Designing an antibody against the sulfurtransferase TusA

This site on bacterial TusA poses a problem of mixed chemistry. Acidic side chains cluster near an arginine, loops offer polar backbone groups, and aliphatic side chains lie along the strands. An antibody Fv has to accommodate all of these with a single surface.

The target sequence is: MRTVDARGLSCPEPVILTKKALEAGESMYQILVDNPTAKENVTRFATHQGYKVSYKEESEDYILTLKK

The starting Fv is: VH: QVQLVQSGAEVKKPGSSVKVSCKASGGTVTLSFASWVRQAPGQGLEYLGWINTSYGITKYNEKFKGRVTITADKSTSTAYMELSSLRSEDTAVYYCARPIFDIRTGSSGHYWGQGTMVTVSS VL: DVVMTQSPLSLPVTLGQPASISCRSSQSLLDSKDYNFLYWFQQRPGQSPRRLIYKASKLDSGVPDRFSGSGSGTDFTLKISRVEAEDVGVYYCMQKLDFSYTFGQGTKLEIK

Predicted starting complex, target first:
């Protein structure tokens, strides 16, 4: 499982980082973001790419799990 | 226990440069981000810039007009801030602040280093 | 850039009494209806800053519940319901909506 830490970034950077990571073609990723817009945008992007997305809140952070 | 440890105090002459380090220690952690903030004696907090270490993206406070360079070494979990062309008004305590994520436990935290005093005097 | 303005800048308080610190931003910090990119920090004498409040109103881990944050958009408030001796220090608001994070001027809380 590959972890992408995009905390501290605002749109569009978290999606850009996620897109680059997904080029590796792995079946499972963990994406860290720290704002609701980034969570929603990464979720929308990953879902469009065929991943099932779940998330967990930990303090201010959203920990997204992407699975195919 | 995760800690951010900064390099020691420095005394510098005007016109020189200083490079402050900020190392994360403790456990199996991911370090995404390092921001740098300074505080002149008796003054408030002033943002310098940040780096995202996963992508190598930096942003700087335009006030410094390229005098600040922020870098990172992923292999040592260390971020650096270099301030060049030092002036007396650059005398301050320099702090790093970093979010930390423990891969094993899924826990996160937001940490500040102990600060590094940089004194610029002739 | 987003300008952050705090008031008061100096706040003497009697032990056990409430304290209130105001922060106003030059732009709305609301990214969606439910979320504000506004943070509060405390700096005790001789120490590094620590975060108290994130997302305008949520307490960070280990922060006593006598602290609370409120507000939305451009106007925000940090409250201490009953001031204790350990609360002495300087309080800063910070915005995180802009890539170039900015702090308020700070509010120095003292026990009179």
């Amino acid at each position: 499982m590959r972890t992408v830490d995009a905390r501290g970034l605002s749109c569009p950077e978290p999606v850009i980082l996620t897109k680059k990571a997904l080029e590796a073609g792995e079946s499972m990723y963990q994406i860290l973001v720290d704002n609701p817009t980034a969570k929603e945008n990464v979720t929308r992007f990953a879902t469009h790419q065929g991943y099932k997305v779940s998330y967990k809140e930990e303090s201010e952070d959203y920990i997204l799990t992407l699975k195919k | 226990q995760v800690q951010l440890v900064q390099s020691g105090a420095e005394v510098k002459k005007p016109g020189s440069s200083v490079k402050v380090s900020c190392k994360a220690s403790g456990g199996t952690v991911t370090l995404s981000f390092a921001s740098w903030v300074r505080q002149a004696p008796g003054q408030g907090l002033e943002y310098l810039g940040w780096i995202n270490t996963s992508y190598g993206i930096t942003k700087y406070n335009e006030k410094f007009k390229g005098r600040v360079t922020i870098t990172a070494d992923k292999s040592t979990s260390t971020a650096y801030m270099e301030l060049s062309s030092l002036r007396s008004e650059d005398t301050a305590v320099y702090y790093c602040a970093r979010p930390i994520f423990d891969i094993r436990t899924g826990s996160s935290g937001h940490y500040w280093g102990q600060g590094t005093m940089v004194t610029v005097s002739s | 850039d987003v300008v952050m303005t705090q008031s008061p800048l100096s706040l003497p308080v009697t032990l056990g009494q409430p304290a209130s610190i105001s922060c106003r931003s030059s732009q709305s910090l609301l990214d969606s209806k439910d979320y504000n990119f506004l943070y509060w920090f405390q700096q005790r004498p001789g120490q590094s800053p620590r975060r108290l409040i994130y997302k305008a109103s949520k307490l960070d881990s280990g922060v006593p519940d006598r602290f609370s944050g409120s507000g939305s958009g451009t106007d925000f408030t940090l409250k201490i319901s009953r001031v204790e001796a350990e609360d002495v220090g300087v309080y800063y608001c910070m915005q995180k909506l802009d890539f170039s994070y900015t702090f308020g001027q700070g509010t120095k809380l003292e026990i009179k």

Every structure and binding outcome here is computed rather than measured. Residues are numbered sequentially along each chain, not by an antibody scheme. Each trial edits the best design so far, called the reference, and edits carry forward only where stated.

Q: Is the variant with heavy-chain L31V, in CDR-H1, predicted to bind less well than the starting reference?

A: No, comparable binding is expected. Leucine only grazes target D5 and the shorter valine makes no lasting contact, so there seems little to lose.

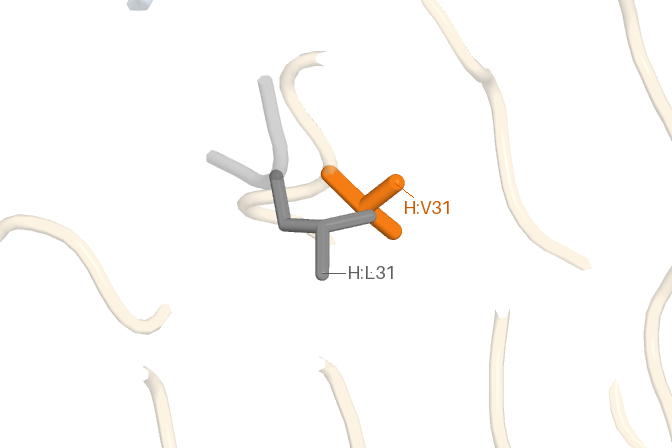
Heavy-chain L31V is shown with the old side chain gray and the new one orange, while target residues, blue in other close-ups, are too distant to appear. Here and below, any dashes link polar atoms that lie close in one sampled model; the text goes by what most predictions agree on, which may be fewer bonds.

Q: Assuming heavy-chain N52I, in CDR-H2, were built, would it be expected to beat the reference?

A: Probably not; it is predicted to fall short. Asparagine rests against target L9, whereas the isoleucine variant cannot be placed reliably. Although its neighbor is hydrophobic, this position may need a polar side chain or one without a branch next to the backbone.

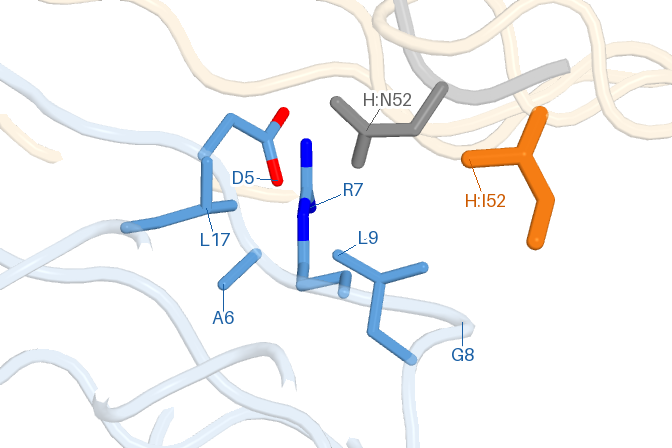
Heavy-chain N52I is shown with target D5, A6, R7, G8, L9 and L17.

Q: What is the expected outcome of light-chain F99G, in CDR-L3?

A: Predicted binding is comparable to the reference. Phenylalanine lies against target S10, while glycine merely brushes target G8. The ring apparently contributes little in this design.

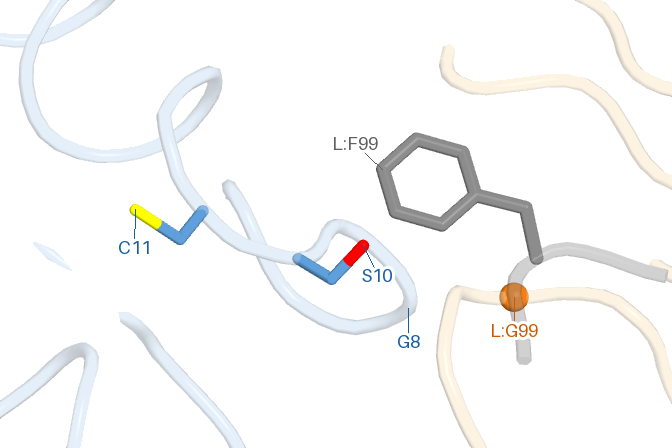
Light-chain F99G is shown with target G8, S10 and C11.

Q: What happens to predicted binding with heavy-chain S107T, in CDR-H3?

A: It probably stays level. Both residues only skim target E58. Threonine keeps the hydroxyl, and its extra methyl finds no new partner.

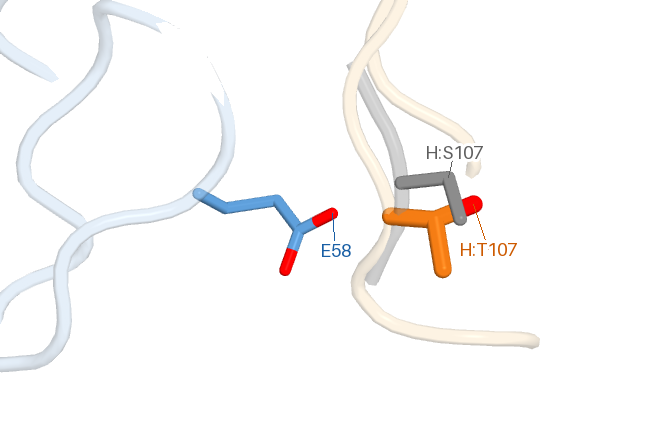
Heavy-chain S107T is shown with target E58.

Q: Is weaker binding predicted for heavy-chain F101Y + light-chain L97N, in CDR-H3 and CDR-L3?

A: No, similar binding is expected. Tyrosine keeps phenylalanine's packing against target Q30, L32 and I63 and adds a hydrogen bond to that glutamine. Light-chain position 97 has no stable contact either way. Elsewhere, the heavy-chain P99 backbone gains a hydrogen bond to target R7, while light-chain K55 loses one to target Y62. The gains and losses may offset each other.

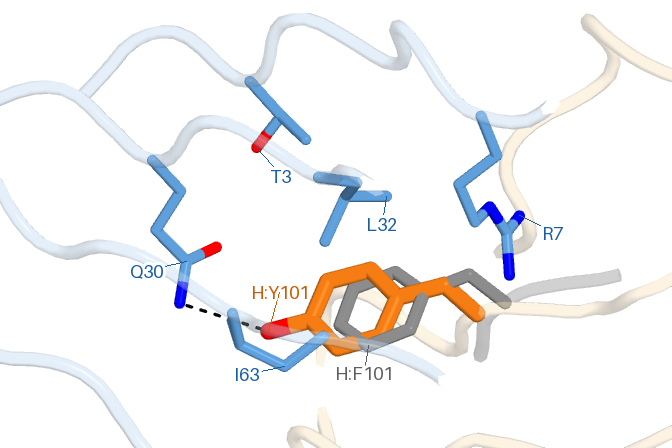
Heavy-chain F101Y is shown with target T3, R7, Q30, L32 and I63.

Q: If light-chain Y101Q, in CDR-L3, were built, would it be expected to outbind the reference?

A: Probably not; they are predicted to be even. Neither residue engages the target steadily, which plausibly makes the ring dispensable.

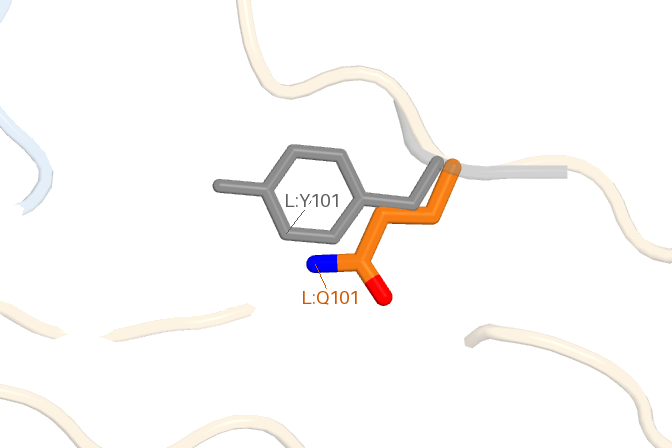
Light-chain Y101Q is shown with the old binder laid onto the new pose and no target residue near enough to draw.

Q: What outcome is expected for heavy-chain F101E, in CDR-H3?

A: Binding is predicted to be greatly impaired. Phenylalanine covers target Q30, L32 and I63, and the glutamate variant has no dependable modelled pose. A reasonable inference is that this largely nonpolar patch cannot repay the cost of stripping water from a carboxylate.

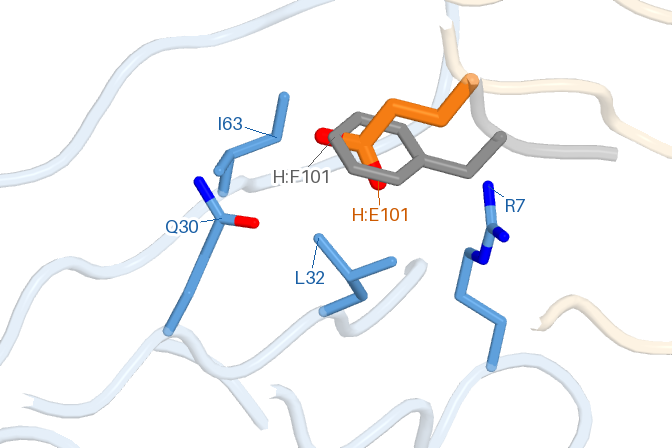
Heavy-chain F101E is shown with target R7, Q30, L32 and I63.

Q: What happens when the binder carries heavy-chain F101D instead?

A: Predicted binding deteriorates sharply. The pose is again uncertain, so the new contacts are unknown. Aspartate brings the same charge with less reach toward target L32 and I63. Since tyrosine is tolerated and both acids are costly, the patch appears to prefer an uncharged ring.

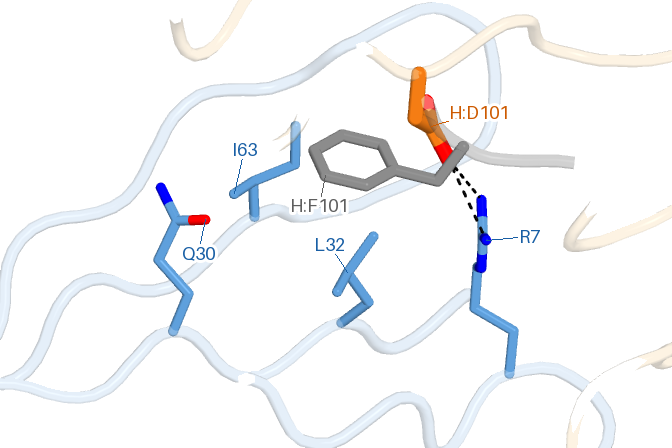
Heavy-chain F101D is shown with target R7, Q30, L32 and I63.

Q: Is the variant with heavy-chain P99V + light-chain F99I, in the two CDR3 loops, predicted to bind less well than the reference?

A: No, comparable binding is expected. Proline's packing against target R7 gives way to valine's glancing contacts with target R7, E60 and D61. Isoleucine meets target S10 more lightly than phenylalanine does, and heavy-chain N52 loses its packing against target L9. This trial cannot separate the effects of the two edits.

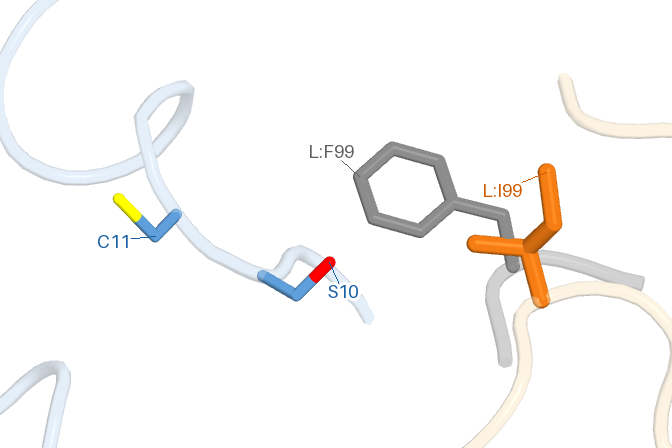
Light-chain F99I is shown with target S10 and C11.

Q: Assuming heavy-chain L31V + light-chain D31Q, in the two CDR1 loops, were built, would it be expected to beat the reference?

A: Most likely, yes, and the pair becomes the new reference. Valine gives up a faint contact with target D5. On the light chain, aspartate hardly reaches target T37, whereas the longer, neutral glutamine settles against target P36. Light-chain S32 joins it there, light-chain Y35 hydrogen-bonds to the target D34 backbone, and heavy-chain I57 meets target E13. Light-chain Y54 and K55 lose their hydrogen bonds to the target S59 backbone and Y62, respectively. Because heavy-chain L31V alone changes little, glutamine probably drives the gain, though the edits could cooperate.

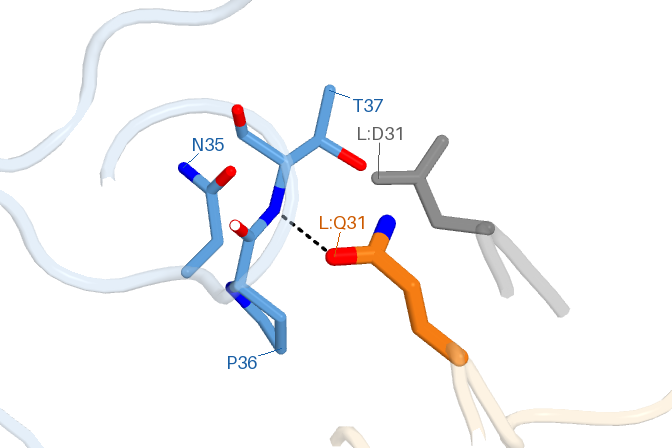
Light-chain D31Q is shown with target N35, P36 and T37.

Q: What is the expected outcome of heavy-chain P99V alone, in CDR-H3?

A: Predicted binding improves, and the edit is kept. Valine only grazes target R7 and D61, but heavy-chain F33 takes over proline's packing against that arginine. Light-chain Y39 loses its hydrogen bond and packing with target E60. The contacts do not clearly explain the gain, although removing proline's backbone constraint may let the loop settle. The earlier trial of this edit differs in both its reference and its accompanying edit.

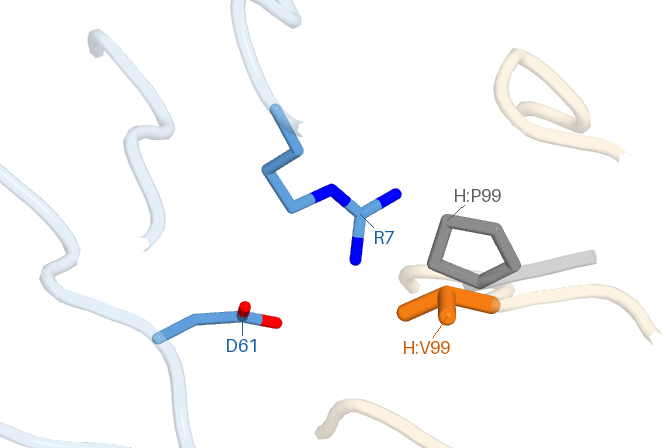
Heavy-chain P99V is shown with target R7 and D61.

Q: What happens to predicted binding with light-chain D98E, in CDR-L3?

A: It probably stays level. The charge is preserved, and neither acid holds a target contact. Light-chain Y39 regains packing against target E60 without evident benefit.

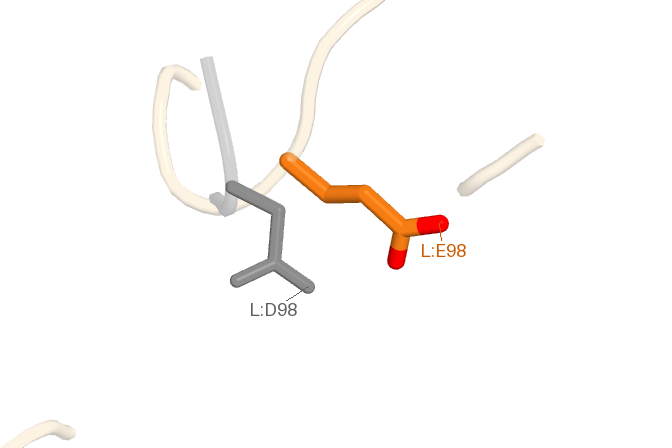
Light-chain D98E is shown with no target residue near enough to draw.

Q: Is weaker binding predicted for heavy-chain S32N, in CDR-H1?

A: No, much the same binding is expected. In this reference, serine makes only marginal contact with target D5 and R7, and asparagine, also small and polar, does likewise.

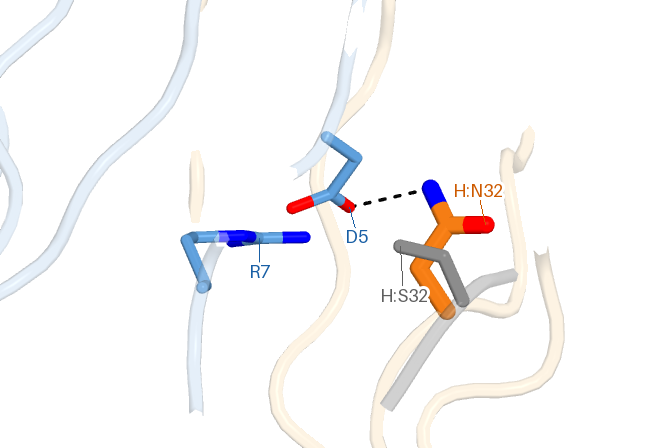
Heavy-chain S32N is shown with target D5 and R7.

Q: If heavy-chain V99N, in CDR-H3, were built, would it be expected to outbind the reference?

A: Most likely, yes, and it carries forward. Valine's faint contacts with target R7 and D61 give way to a hydrogen bond from asparagine's backbone to that arginine. The heavy-chain V31 backbone also bonds to target R7, and light-chain Y39 recovers its hydrogen bond and packing with target E60. Light-chain F99 loses packing against target L9 and S10. Since the new bonds to arginine use the binder's backbone, asparagine may help indirectly, through loop shape.

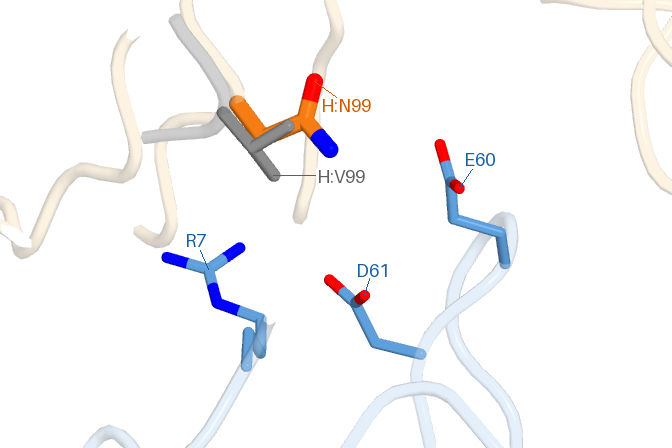
Heavy-chain V99N is shown with target R7, E60 and D61.

Q: What outcome is expected for heavy-chain I100S + light-chain Y54E, in CDR-H3 and the framework respectively?

A: Binding is predicted to be severely impaired. Tyrosine's packing against target S59 and E60 disappears, and glutamate puts a negative charge near target D34. Serine's backbone bonds to target R7, which isoleucine only brushes, but heavy-chain V31 and N99 lose their bonds to that arginine. Heavy-chain I103 also comes away from target T3. Charge repulsion and a disturbed CDR-H3 are both plausible causes, and neither edit is tested alone.

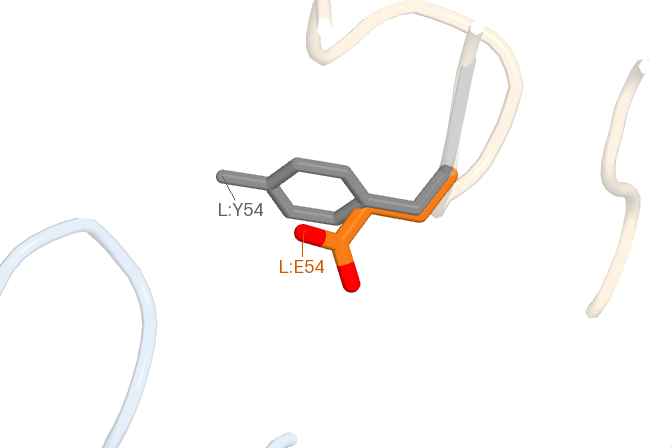
Light-chain Y54E is shown with the old binder laid onto the new pose and no target residue near enough to draw.

Q: What happens when the CDR3 loops carry heavy-chain N99R + light-chain F99G?

A: Binding is expected to stay level. Arginine forms salt bridges with target D34, E60 and D61, but the backbone bond to target R7 is replaced by two positive charges in close proximity. Glycine gives up the ring's packing against target G8 and D34. Heavy-chain S108 also loses its hydrogen bond to target D61, and light-chain K55 its packing against target E60. These costs may cancel the salt bridges.

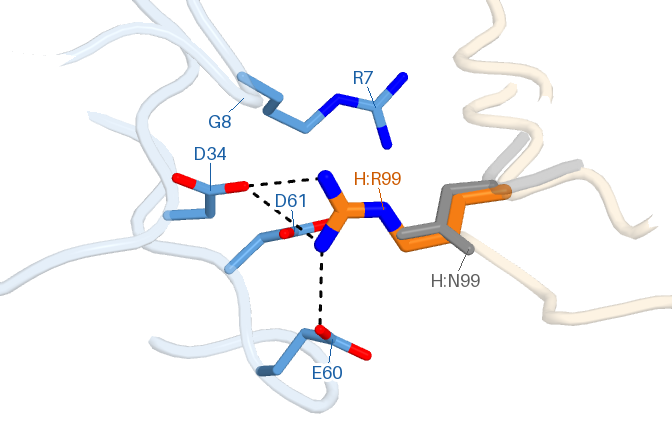
Heavy-chain N99R is shown with target R7, G8, D34, E60 and D61.

Q: Is the variant with heavy-chain V29N + F33V, both in CDR-H1, predicted to bind less well than the reference?

A: No; better binding is predicted, and both edits are kept. Heavy-chain position 29 has no stable target contact before or after. At heavy-chain position 33, valine retains the packing against target R7 but not G8, while heavy-chain W50 loses its packing against target L9. These contacts do not explain the gain, and neither edit can take sole credit.

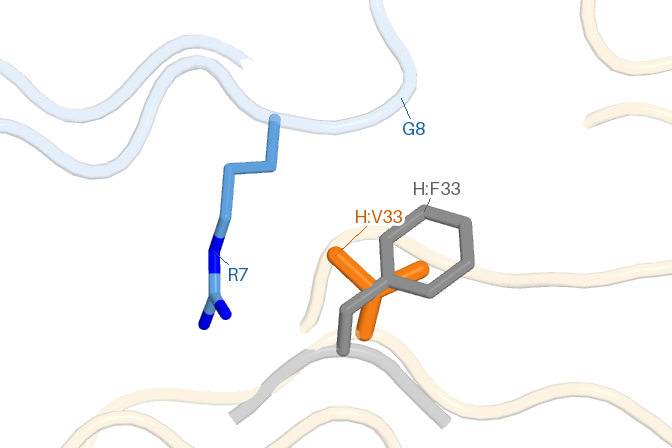
Heavy-chain F33V is shown with target R7 and G8.

Q: Assuming light-chain F37Y + F99W, in CDR-L1 and CDR-L3, were built, would it be expected to beat the reference?

A: Probably not; it is predicted to fall short. Light-chain F37 sits against target N35, which tyrosine scarcely reaches. Light-chain F99 contacts target G8, L9, D34 and N35, while tryptophan trades the last two for target S10. Heavy-chain S108 exchanges its backbone hydrogen bond to target E58 for packing. The larger rings may fit poorly around target N35, though either edit could be responsible.

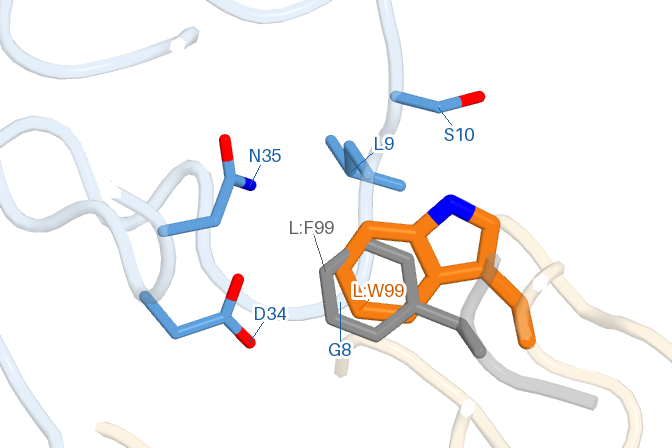
Light-chain F99W is shown with target G8, L9, S10, D34 and N35.

The best design overall carries heavy-chain V29N + L31V + F33V + P99N and light-chain D31Q. Its interface is modelled with confidence, and it is predicted to bind far better than the start.

Its sequence is: VH: QVQLVQSGAEVKKPGSSVKVSCKASGGTNTVSVASWVRQAPGQGLEYLGWINTSYGITKYNEKFKGRVTITADKSTSTAYMELSSLRSEDTAVYYCARNIFDIRTGSSGHYWGQGTMVTVSS VL: DVVMTQSPLSLPVTLGQPASISCRSSQSLLQSKDYNFLYWFQQRPGQSPRRLIYKASKLDSGVPDRFSGSGSGTDFTLKISRVEAEDVGVYYCMQKLDFSYTFGQGTKLEIK

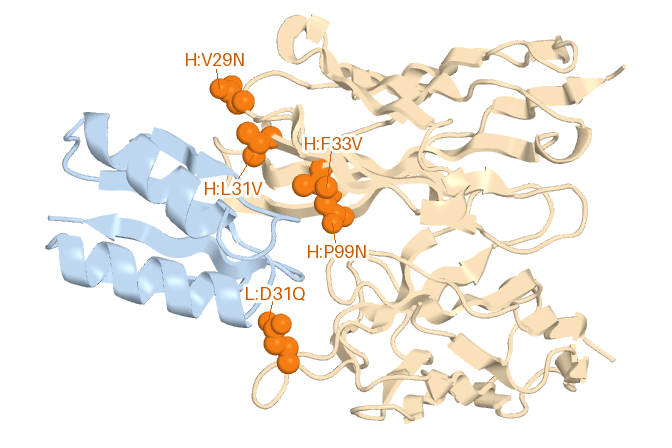
The final complex is shown with the target pale blue, the binder pale orange and the side chains that differ from the start as orange spheres.

On the heavy chain, the predictions favor an uncharged aromatic, phenylalanine or tyrosine, at position 101 over target Q30, L32 and I63. Around target R7 they favor backbone hydrogen bonds from heavy-chain positions 31 and 99, with asparagine at 99 and a valine at 33 sufficient for packing. They also favor keeping heavy-chain N52, which in the final model bonds to the target backbone at D5 and R7.

On the light chain, the favored design has a neutral glutamine at position 31, lying against target P36 and hydrogen-bonding to target T37. Light-chain F37 and F99 meet target N35. Target E60 is surrounded by the rings of light-chain Y39 and Y54 and salt-bridged to light-chain R51 and K96.

The predictions argue against an acid at heavy-chain position 101 and isoleucine at heavy-chain position 52. On the evidence of paired edits only, they also discourage combining heavy-chain I100S with an acid at light-chain position 54, and enlarging both rings beside target N35. Conservative swaps at the fringe generally change little, and extra salt bridges need not improve predicted binding when they come with like-charge crowding and lost contacts.